An aspartate on a loop stands out in the binding site of the putative Se/S carrier protein-like domain-containing protein from Treponema. Beside it lies a helical surface that mixes nonpolar side chains with charged ones. The binder is a nanobody that meets this site with its three variable loops, CDR1 to CDR3, and part of its framework. All structures and binding outcomes here are computed, not measured.

Target sequence: MKEYLITFHTHYDSLVCMRAVNKTDNAKTGELTAKLVPVPRSVSSSCGTALKLIFKEGLAFDKDYFSQFDYDAFYYLSEDGKYVEV

Starting nanobody: QVQLVESGGGLVQPRGSLRLSCAASGFTSSIALMSWYRQAPGKEREMVSTINVRKGVTNYSDSVKGRFTISRDNAKNTVYLHMNSLKPEDTAVYYCNANDGNSDPWGQGTQVTVSS

Predicted complex (target, then binder):
Amino acid sequence: MKEYLITFHTHYDSLVCMRAVNKTDNAKTGELTAKLVPVPRSVSSSCGTALKLIFKEGLAFDKDYFSQFDYDAFYYLSEDGKYVEV
Amino acid sequence: QVQLVESGGGLVQPRGSLRLSCAASGFTSSIALMSWYRQAPGKEREMVSTINVRKGVTNYSDSVKGRFTISRDNAKNTVYLHMNSLKPEDTAVYYCNANDGNSDPWGQGTQVTVSS
């Protein structure tokens, strides 16, 4: 499983992104899971909502798909449990 | 609520062109994305194209990339789908969708038929 985290400037922007991702074929089949979570403190000291993405192994991540959304930053969760900005 | 009305569908020959329109009305100030989807007989509804209404960033399915162009007229709250080099495989009902974070209403659809 590969995990990514998207941060947003507003809660509204996170909802827009989550709704769009949940319409994808990969989300409908369960190969991609998207859910809202609190922004981890290791990522930001401010309160907020992030979108957590979990990909099954073998599913390609396409960051360019997300350029259509108003997001703040993209992170992946490294093997040592740290979020690394991508 | 947002209301969406598609228009511009019709019968067209292969390699022909059409322009679809989706007019949005109602509480449109909160729309973030507008999209075109299509549904062919016996198939599930699939994404064709999206546009971010603030940034103007677009996205396309692989099946239409290079042939279709989505655009928006902010003054009219209208999105267009410019469809070129049409193929019989493009035959479908085309639906407009608006995503405002709280809901994502659909239009009633417009039929596009590309004769073989």

Numbering runs sequentially along each chain and follows no antibody scheme. Each design is made from the best one so far, called the parent.

## Design 1: K55R

In the binder's CDR2, K55 hydrogen-bonds to the backbone of target S67 and F69 and rests against the loop aspartate, D70. According to the prediction, K55R leaves the binder about as good at holding the target as before. Arginine keeps the backbone bonds and adds a salt bridge to D70, but either positive side chain appears to serve. The parent is unchanged.

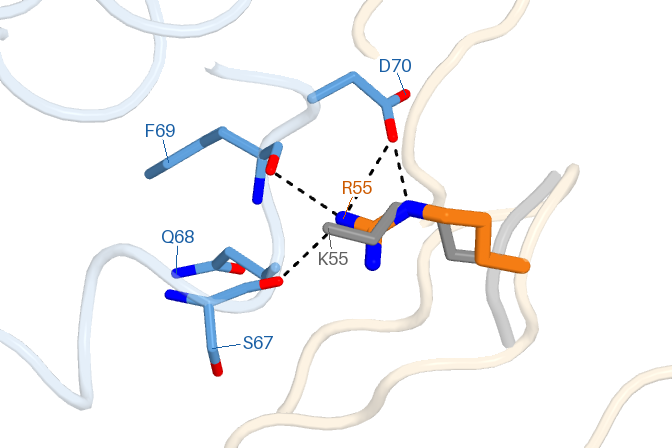
K55R, with the old side chain in gray, the new one in orange and target S67, Q68, F69 and D70 in blue. Dashes in these pictures mark polar contacts in a single prediction; some don't hold up in repeat predictions, and the text doesn't count them.

## Design 2: L33D

L33 in CDR1 lies against target V16 and F69. With L33D, predicted binding comes out far weaker than for the parent, and no reliable bound arrangement emerges. Burying a charge against this nonpolar patch is probably too costly. The edit is dropped.

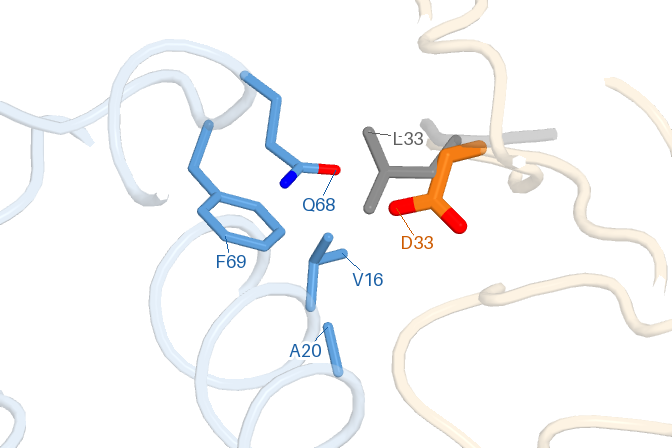
L33D beside target V16, A20, Q68 and F69.

## Design 3: S30Y, N52T, N99S

Binder S30 makes a backbone hydrogen bond with target Y12. N52 in CDR2 bonds to target D70 and the Q68 backbone, while N99 in CDR3 touches target V16 and bonds to its backbone. Incorporating S30Y, N52T and N99S is expected to reduce affinity sharply. The complex is uncertain, so the loss cannot be traced to one edit, and none is kept.

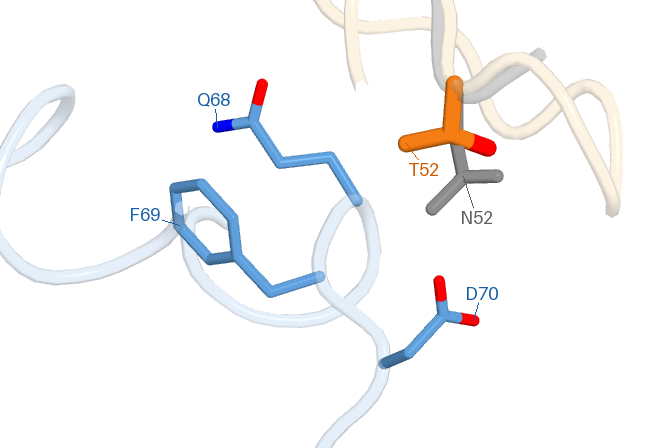
N52T laid onto the parent's pose, near target Q68, F69 and D70.

## Design 4: S30F, K55P, N59S

In the parent, S30 bonds to target Y12, K55 engages target S67, F69 and D70, and N59 leans on target Q68. According to the prediction, S30F, K55P and N59S together make the binder much worse at holding the target. No dependable complex results. Proline cannot donate lysine's hydrogen bonds and may distort CDR2, though the other edits could also contribute. The parent stands.

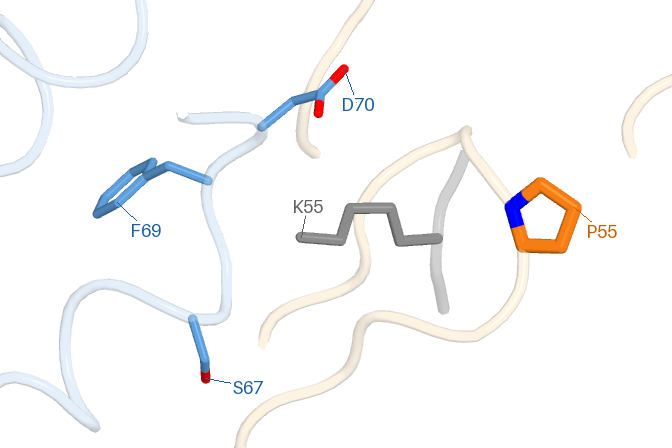
K55P beside target S67, F69 and D70.

## Design 5: I31L, K55R, N102L

I31 in CDR1 only grazes target Y12, K55 bonds to the target backbone at S67 and F69, and N102 in CDR3 makes a backbone hydrogen bond with target R19. With I31L, K55R and N102L, computed binding comes out stronger than for the parent.

L31 has no lasting contact, R55 adds its salt bridge to target D70, and L102 trades the R19 bond for packing against Y12. Binder S30 and A32 release Y12, while binder D104 settles against R19. Since K55R alone changes little, leucine against the aromatic ring is a plausible source of the gain, but it is not tested separately. All three edits pass into the new parent.

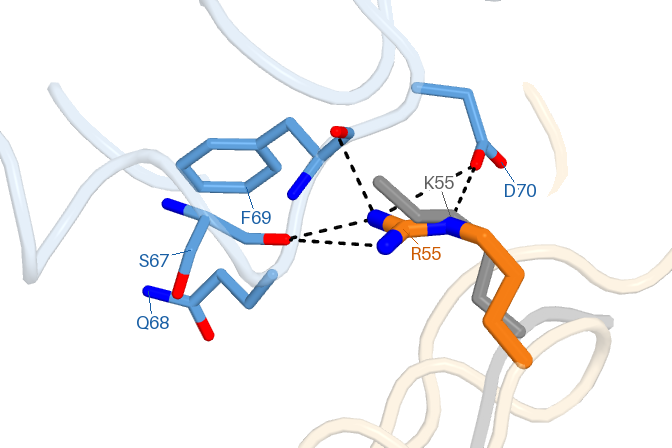
K55R with target S67, Q68, F69 and D70.

## Design 6: N52S

Binder N52 links target D70 and the Q68 backbone through hydrogen bonds. Incorporating N52S is predicted to reduce affinity. Serine merely rests on Q68, and the binder also loses L33's contact with target V16 and R55's bond to target F69. Serine is probably too short to span the partners that the amide joins. Asparagine stays.

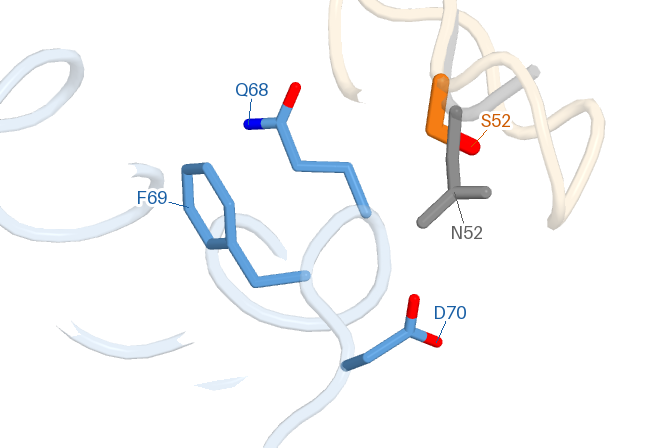
N52S beside target Q68, F69 and D70.

## Design 7: R55W

Binder R55 bonds to the backbone of target S67 and F69 and pairs with the charge of D70. According to the prediction, R55W greatly weakens the binder's hold. Tryptophan hydrogen-bonds to D70 but gives up the backbone bonds and the salt bridge. The position seems to need the flexible, positive donor that lysine and arginine both supply, and R55 remains.

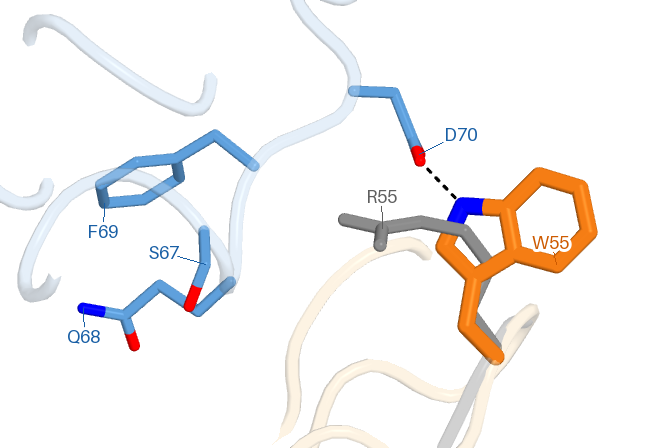
R55W near target S67, Q68, F69 and D70.

## Design 8: G101Y

G101 in CDR3 makes a backbone hydrogen bond with target R19. With G101Y, modelled binding comes out far weaker than for the parent. Tyrosine keeps that bond and packs against target Y12 and L15, and binder N99 and D100 gain bonds to R19, but L102 loses Y12. These contacts hardly explain so large a loss; the ring may displace L102 or strain a turn that suits glycine. The edit is discarded.

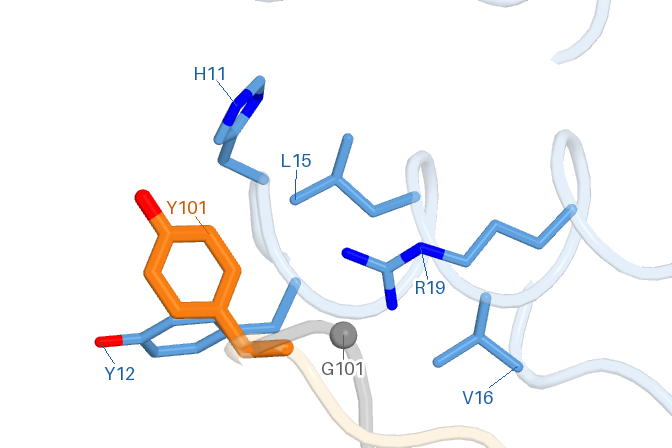
G101Y among target H11, Y12, L15, V16 and R19.

## Design 9: N97Q

N97, at the base of CDR3, only brushes target K23. Incorporating N97Q is expected to reduce affinity greatly. Glutamine touches K23 just as lightly, but contacts shift elsewhere: binder T50 loses its bond to target Q68, G101 its bond to R19, and L102 its packing on Y12. New links from binder S30 to Y12 and D104 to R19 apparently do not compensate. The longer side chain may reposition CDR3. The parent keeps N97.

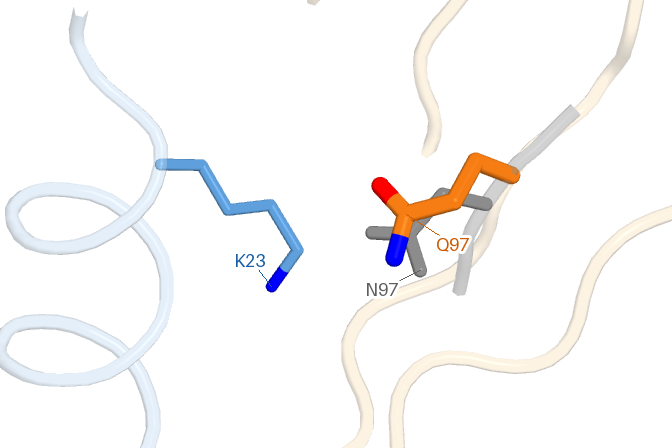
N97Q near target K23.

## Design 10: R55M, N97G, S103F

Binder R55 holds target S67, F69 and D70, while N97 and S103 in CDR3 skim target K23 and R19, respectively. According to the prediction, R55M, N97G and S103F make the binder far worse at holding the target. It cannot be placed reliably. Methionine lacks arginine's charge and hydrogen-bond donors, but its effect cannot be separated from the CDR3 edits. All are dropped.

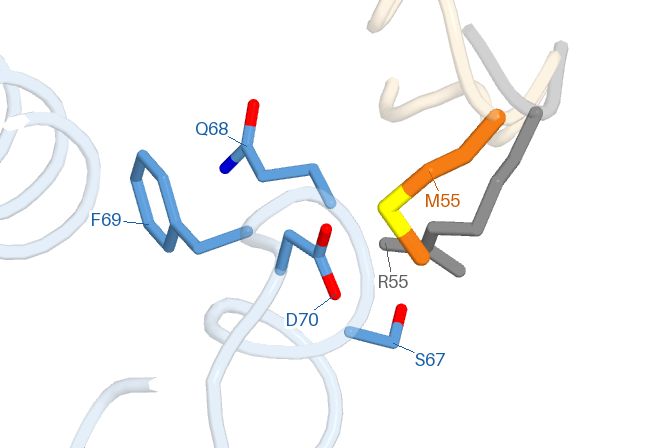
R55M beside target S67, Q68, F69 and D70.

## Design 11: R55H, V57H, N97Y

Binder R55 engages target S67, F69 and D70, nearby V57 rests on target Q68, and N97 lies just within reach of target K23. With R55H, V57H and N97Y, predicted binding comes out much weaker than for the parent, with no trustworthy pose. Histidine is shorter than arginine and mostly uncharged, and the other new rings may crowd their surroundings. The cause is unresolved, and the parent stands.

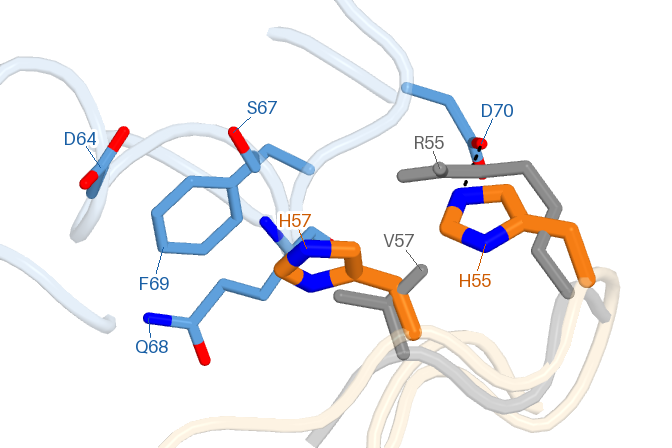
R55H and V57H near target D64, S67, Q68, F69 and D70.

## Design 12: V57T

V57 in CDR2 packs against target Q68. Incorporating V57T is predicted to lower affinity. Threonine only grazes target S67 and Q68. Farther away, binder S30 and D100 replace L102 at target Y12, and D104 no longer packs against target R19. Because threonine and valine have similar shapes, the loss suggests that a nonpolar surface matters here. Valine is retained.

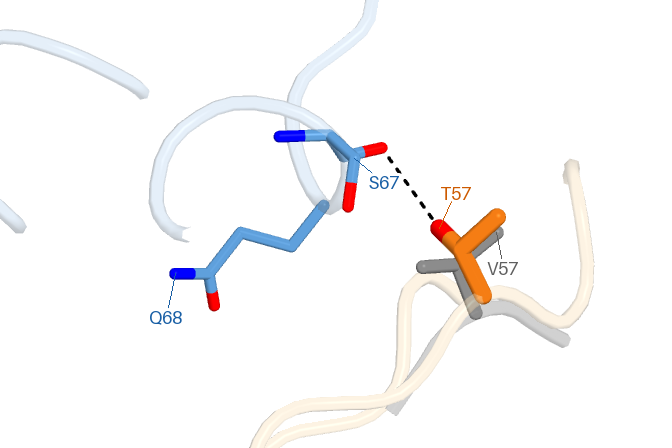
V57T beside target S67 and Q68.

## Design 13: A32L, N99H, G101T

Binder A32 touches target V16, N99 bonds to the V16 backbone and lies against V16 and R19, and G101 makes a backbone bond with R19. According to the prediction, A32L, N99H and G101T leave the binder far less able to hold the target. No clear binding mode emerges. Each edit adds bulk facing the same helix, so crowding is plausible, though none can be singled out. The parent is unchanged.

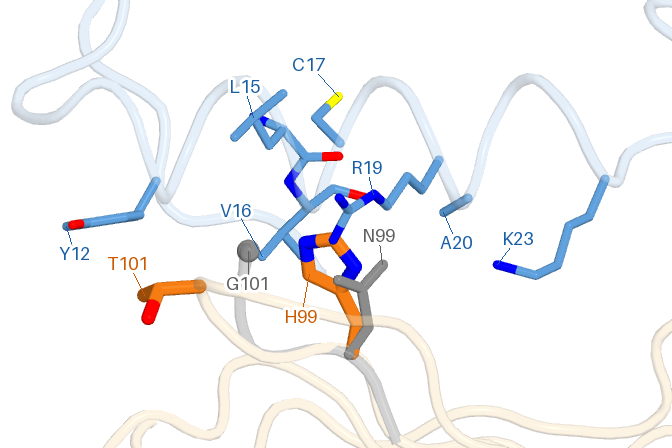
N99H and G101T laid onto the parent's pose, near target Y12, L15, V16, R19 and K23.

## Design 14: V53G

V53 sits in CDR2 between binder N52 and R54 and has no persistent contact with the target. With V53G, computed binding comes out stronger than for the parent. Glycine makes no steady contact either, and binder A32 loses its packing on target V16, so the contacts do not explain the gain. Added backbone freedom may help the neighbors settle. This design becomes the parent.

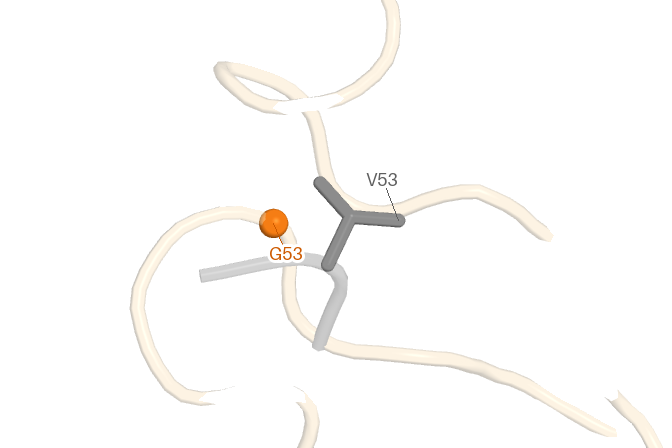
V53G, with no target residue close enough to be drawn.

## Design 15: N52I

Binder N52 packs against target Q68 and hydrogen-bonds to its backbone and to D70. Incorporating N52I is expected to cut affinity severely, and no convincing complex forms. Isoleucine is close to asparagine in size, but its branched, nonpolar side chain probably leaves those polar partners unsatisfied. The edit is rejected.

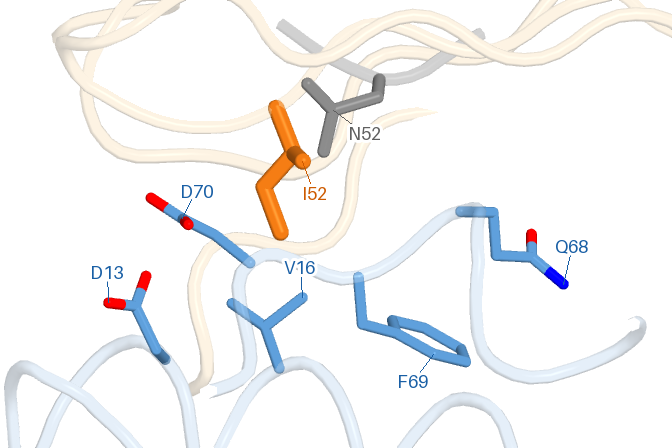
N52I among target D13, V16, Q68, F69 and D70.

## Design 16: N99D

N99 in CDR3 bonds to the backbone of target V16 and lies against V16 and R19. According to the prediction, N99D makes the binder better at holding the target. Aspartate keeps the V16 packing and forms a salt bridge with R19, while the bond to the V16 backbone and a backbone bond between binder S103 and R19 disappear. Adding a complementary charge with almost no change in shape likely outweighs these losses. The edit is carried forward.

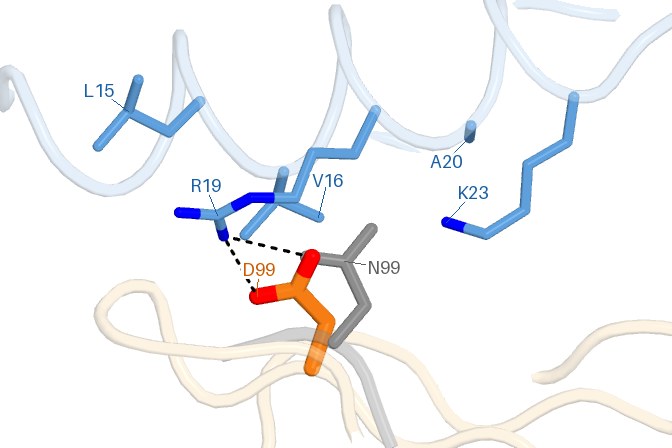
N99D beside target L15, V16, R19, A20 and K23.

## Design 17: N52S

In the parent, which now carries G53 and D99, N52 still bonds to target D70 and the Q68 backbone. With N52S, predicted binding comes out far weaker than for this parent. Serine again touches Q68 without the hydrogen bonds, supporting the inference that the amide's reach matters. N52 is kept.

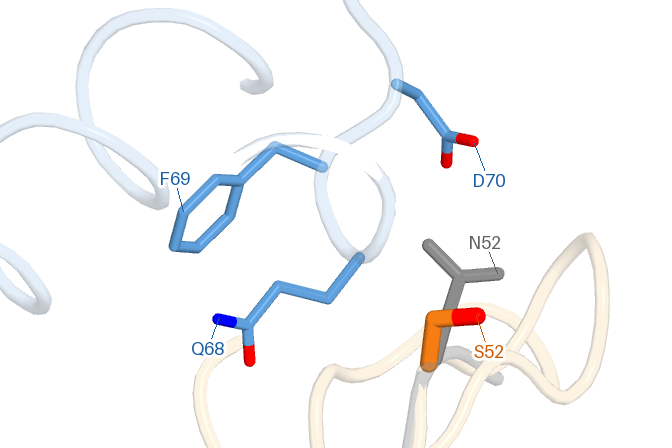
N52S with target Q68, F69 and D70.

## Design 18: N52R

Binder N52 bridges target Q68 and D70, and D70 also pairs with binder R54 and R55. Incorporating N52R is predicted to reduce affinity steeply, leaving no reliable pose. Although its charge complements D70, arginine is probably too long for the space that asparagine fills. The parent stands.

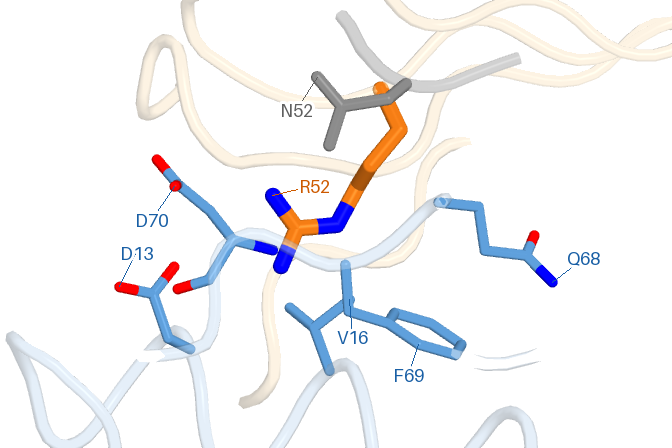
N52R among target D13, V16, Q68, F69 and D70.

## Design 19: L33A, G101D, D104Q

Binder L33 covers target V16 and F69, and G101 lightly touches target Y12, L15, V16 and R19. Binder D104 rests on R19 and forms a salt bridge with target K23. According to the prediction, L33A, G101D and D104Q make the binder much worse at holding the target. The bound arrangement is uncertain. Lost nonpolar packing, crowding at the glycine and a missing salt bridge could each contribute, and none of the edits is kept.

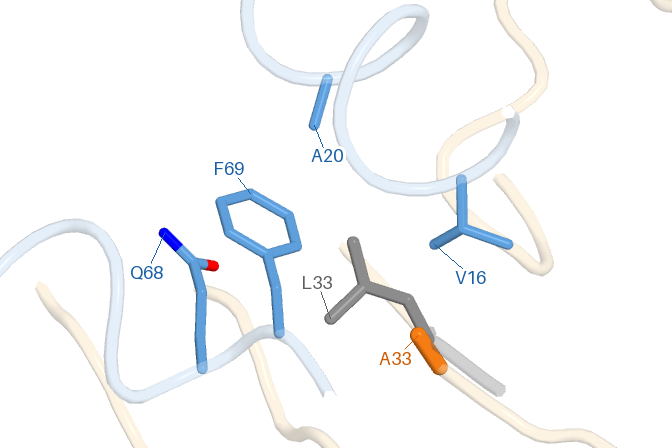
L33A laid onto the parent's pose, near target V16, A20, Q68 and F69.

## What the target wants

The best design overall is design 16, which carries I31L, V53G, K55R, N99D and N102L. It is predicted to bind far better than the starting nanobody, and its interface is modelled with confidence.

Final nanobody: QVQLVESGGGLVQPRGSLRLSCAASGFTSSLALMSWYRQAPGKEREMVSTINGRRGVTNYSDSVKGRFTISRDNAKNTVYLHMNSLKPEDTAVYYCNADDGLSDPWGQGTQVTVSS

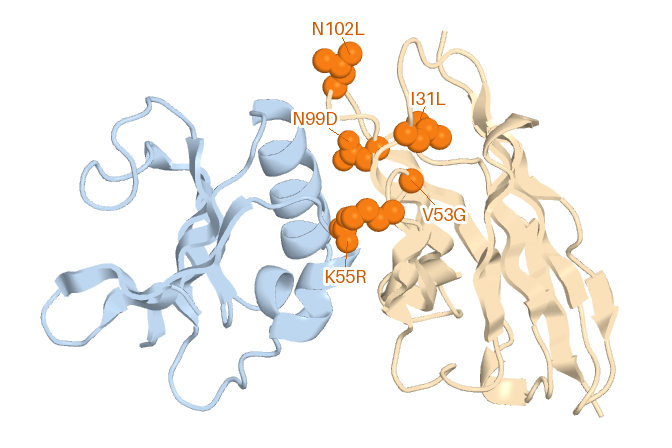
The final complex, with the target in pale blue, the binder in pale orange and side chains that differ from the start as orange spheres.

Around target D70, the predictions favor precisely placed hydrogen-bond donors and positive charge in CDR2. Asparagine at binder position 52 does better than serine, isoleucine or arginine. Position 55 suits lysine or arginine, which reach the target backbone, and R54 pairs with target D13 and D70. Binder T50, V57 and N59 surround target Q68, with valine preferred to threonine at 57. Glycine is favored over valine at 53, for reasons the contacts do not reveal.

On the helical surface, the predictions favor nonpolar packing alongside negative charge. Binder L33 covers target V16 and F69, and L102 meets target Y12, while D99 and D104 pair with target R19 and K23. Single edits support the choices at 33 and 99; the contributions of L102 and D104 are not isolated. The framework adds Y37 and W106 against target K23, and E44 and R45 at target K28, none of them tested by an edit.

The predictions argue against a negative charge at binder position 33, loss of the flexible positive side chain at 55, and added bulk at 97 or 101. Those last positions touch the target only lightly, yet even so they appear to leave little freedom for change.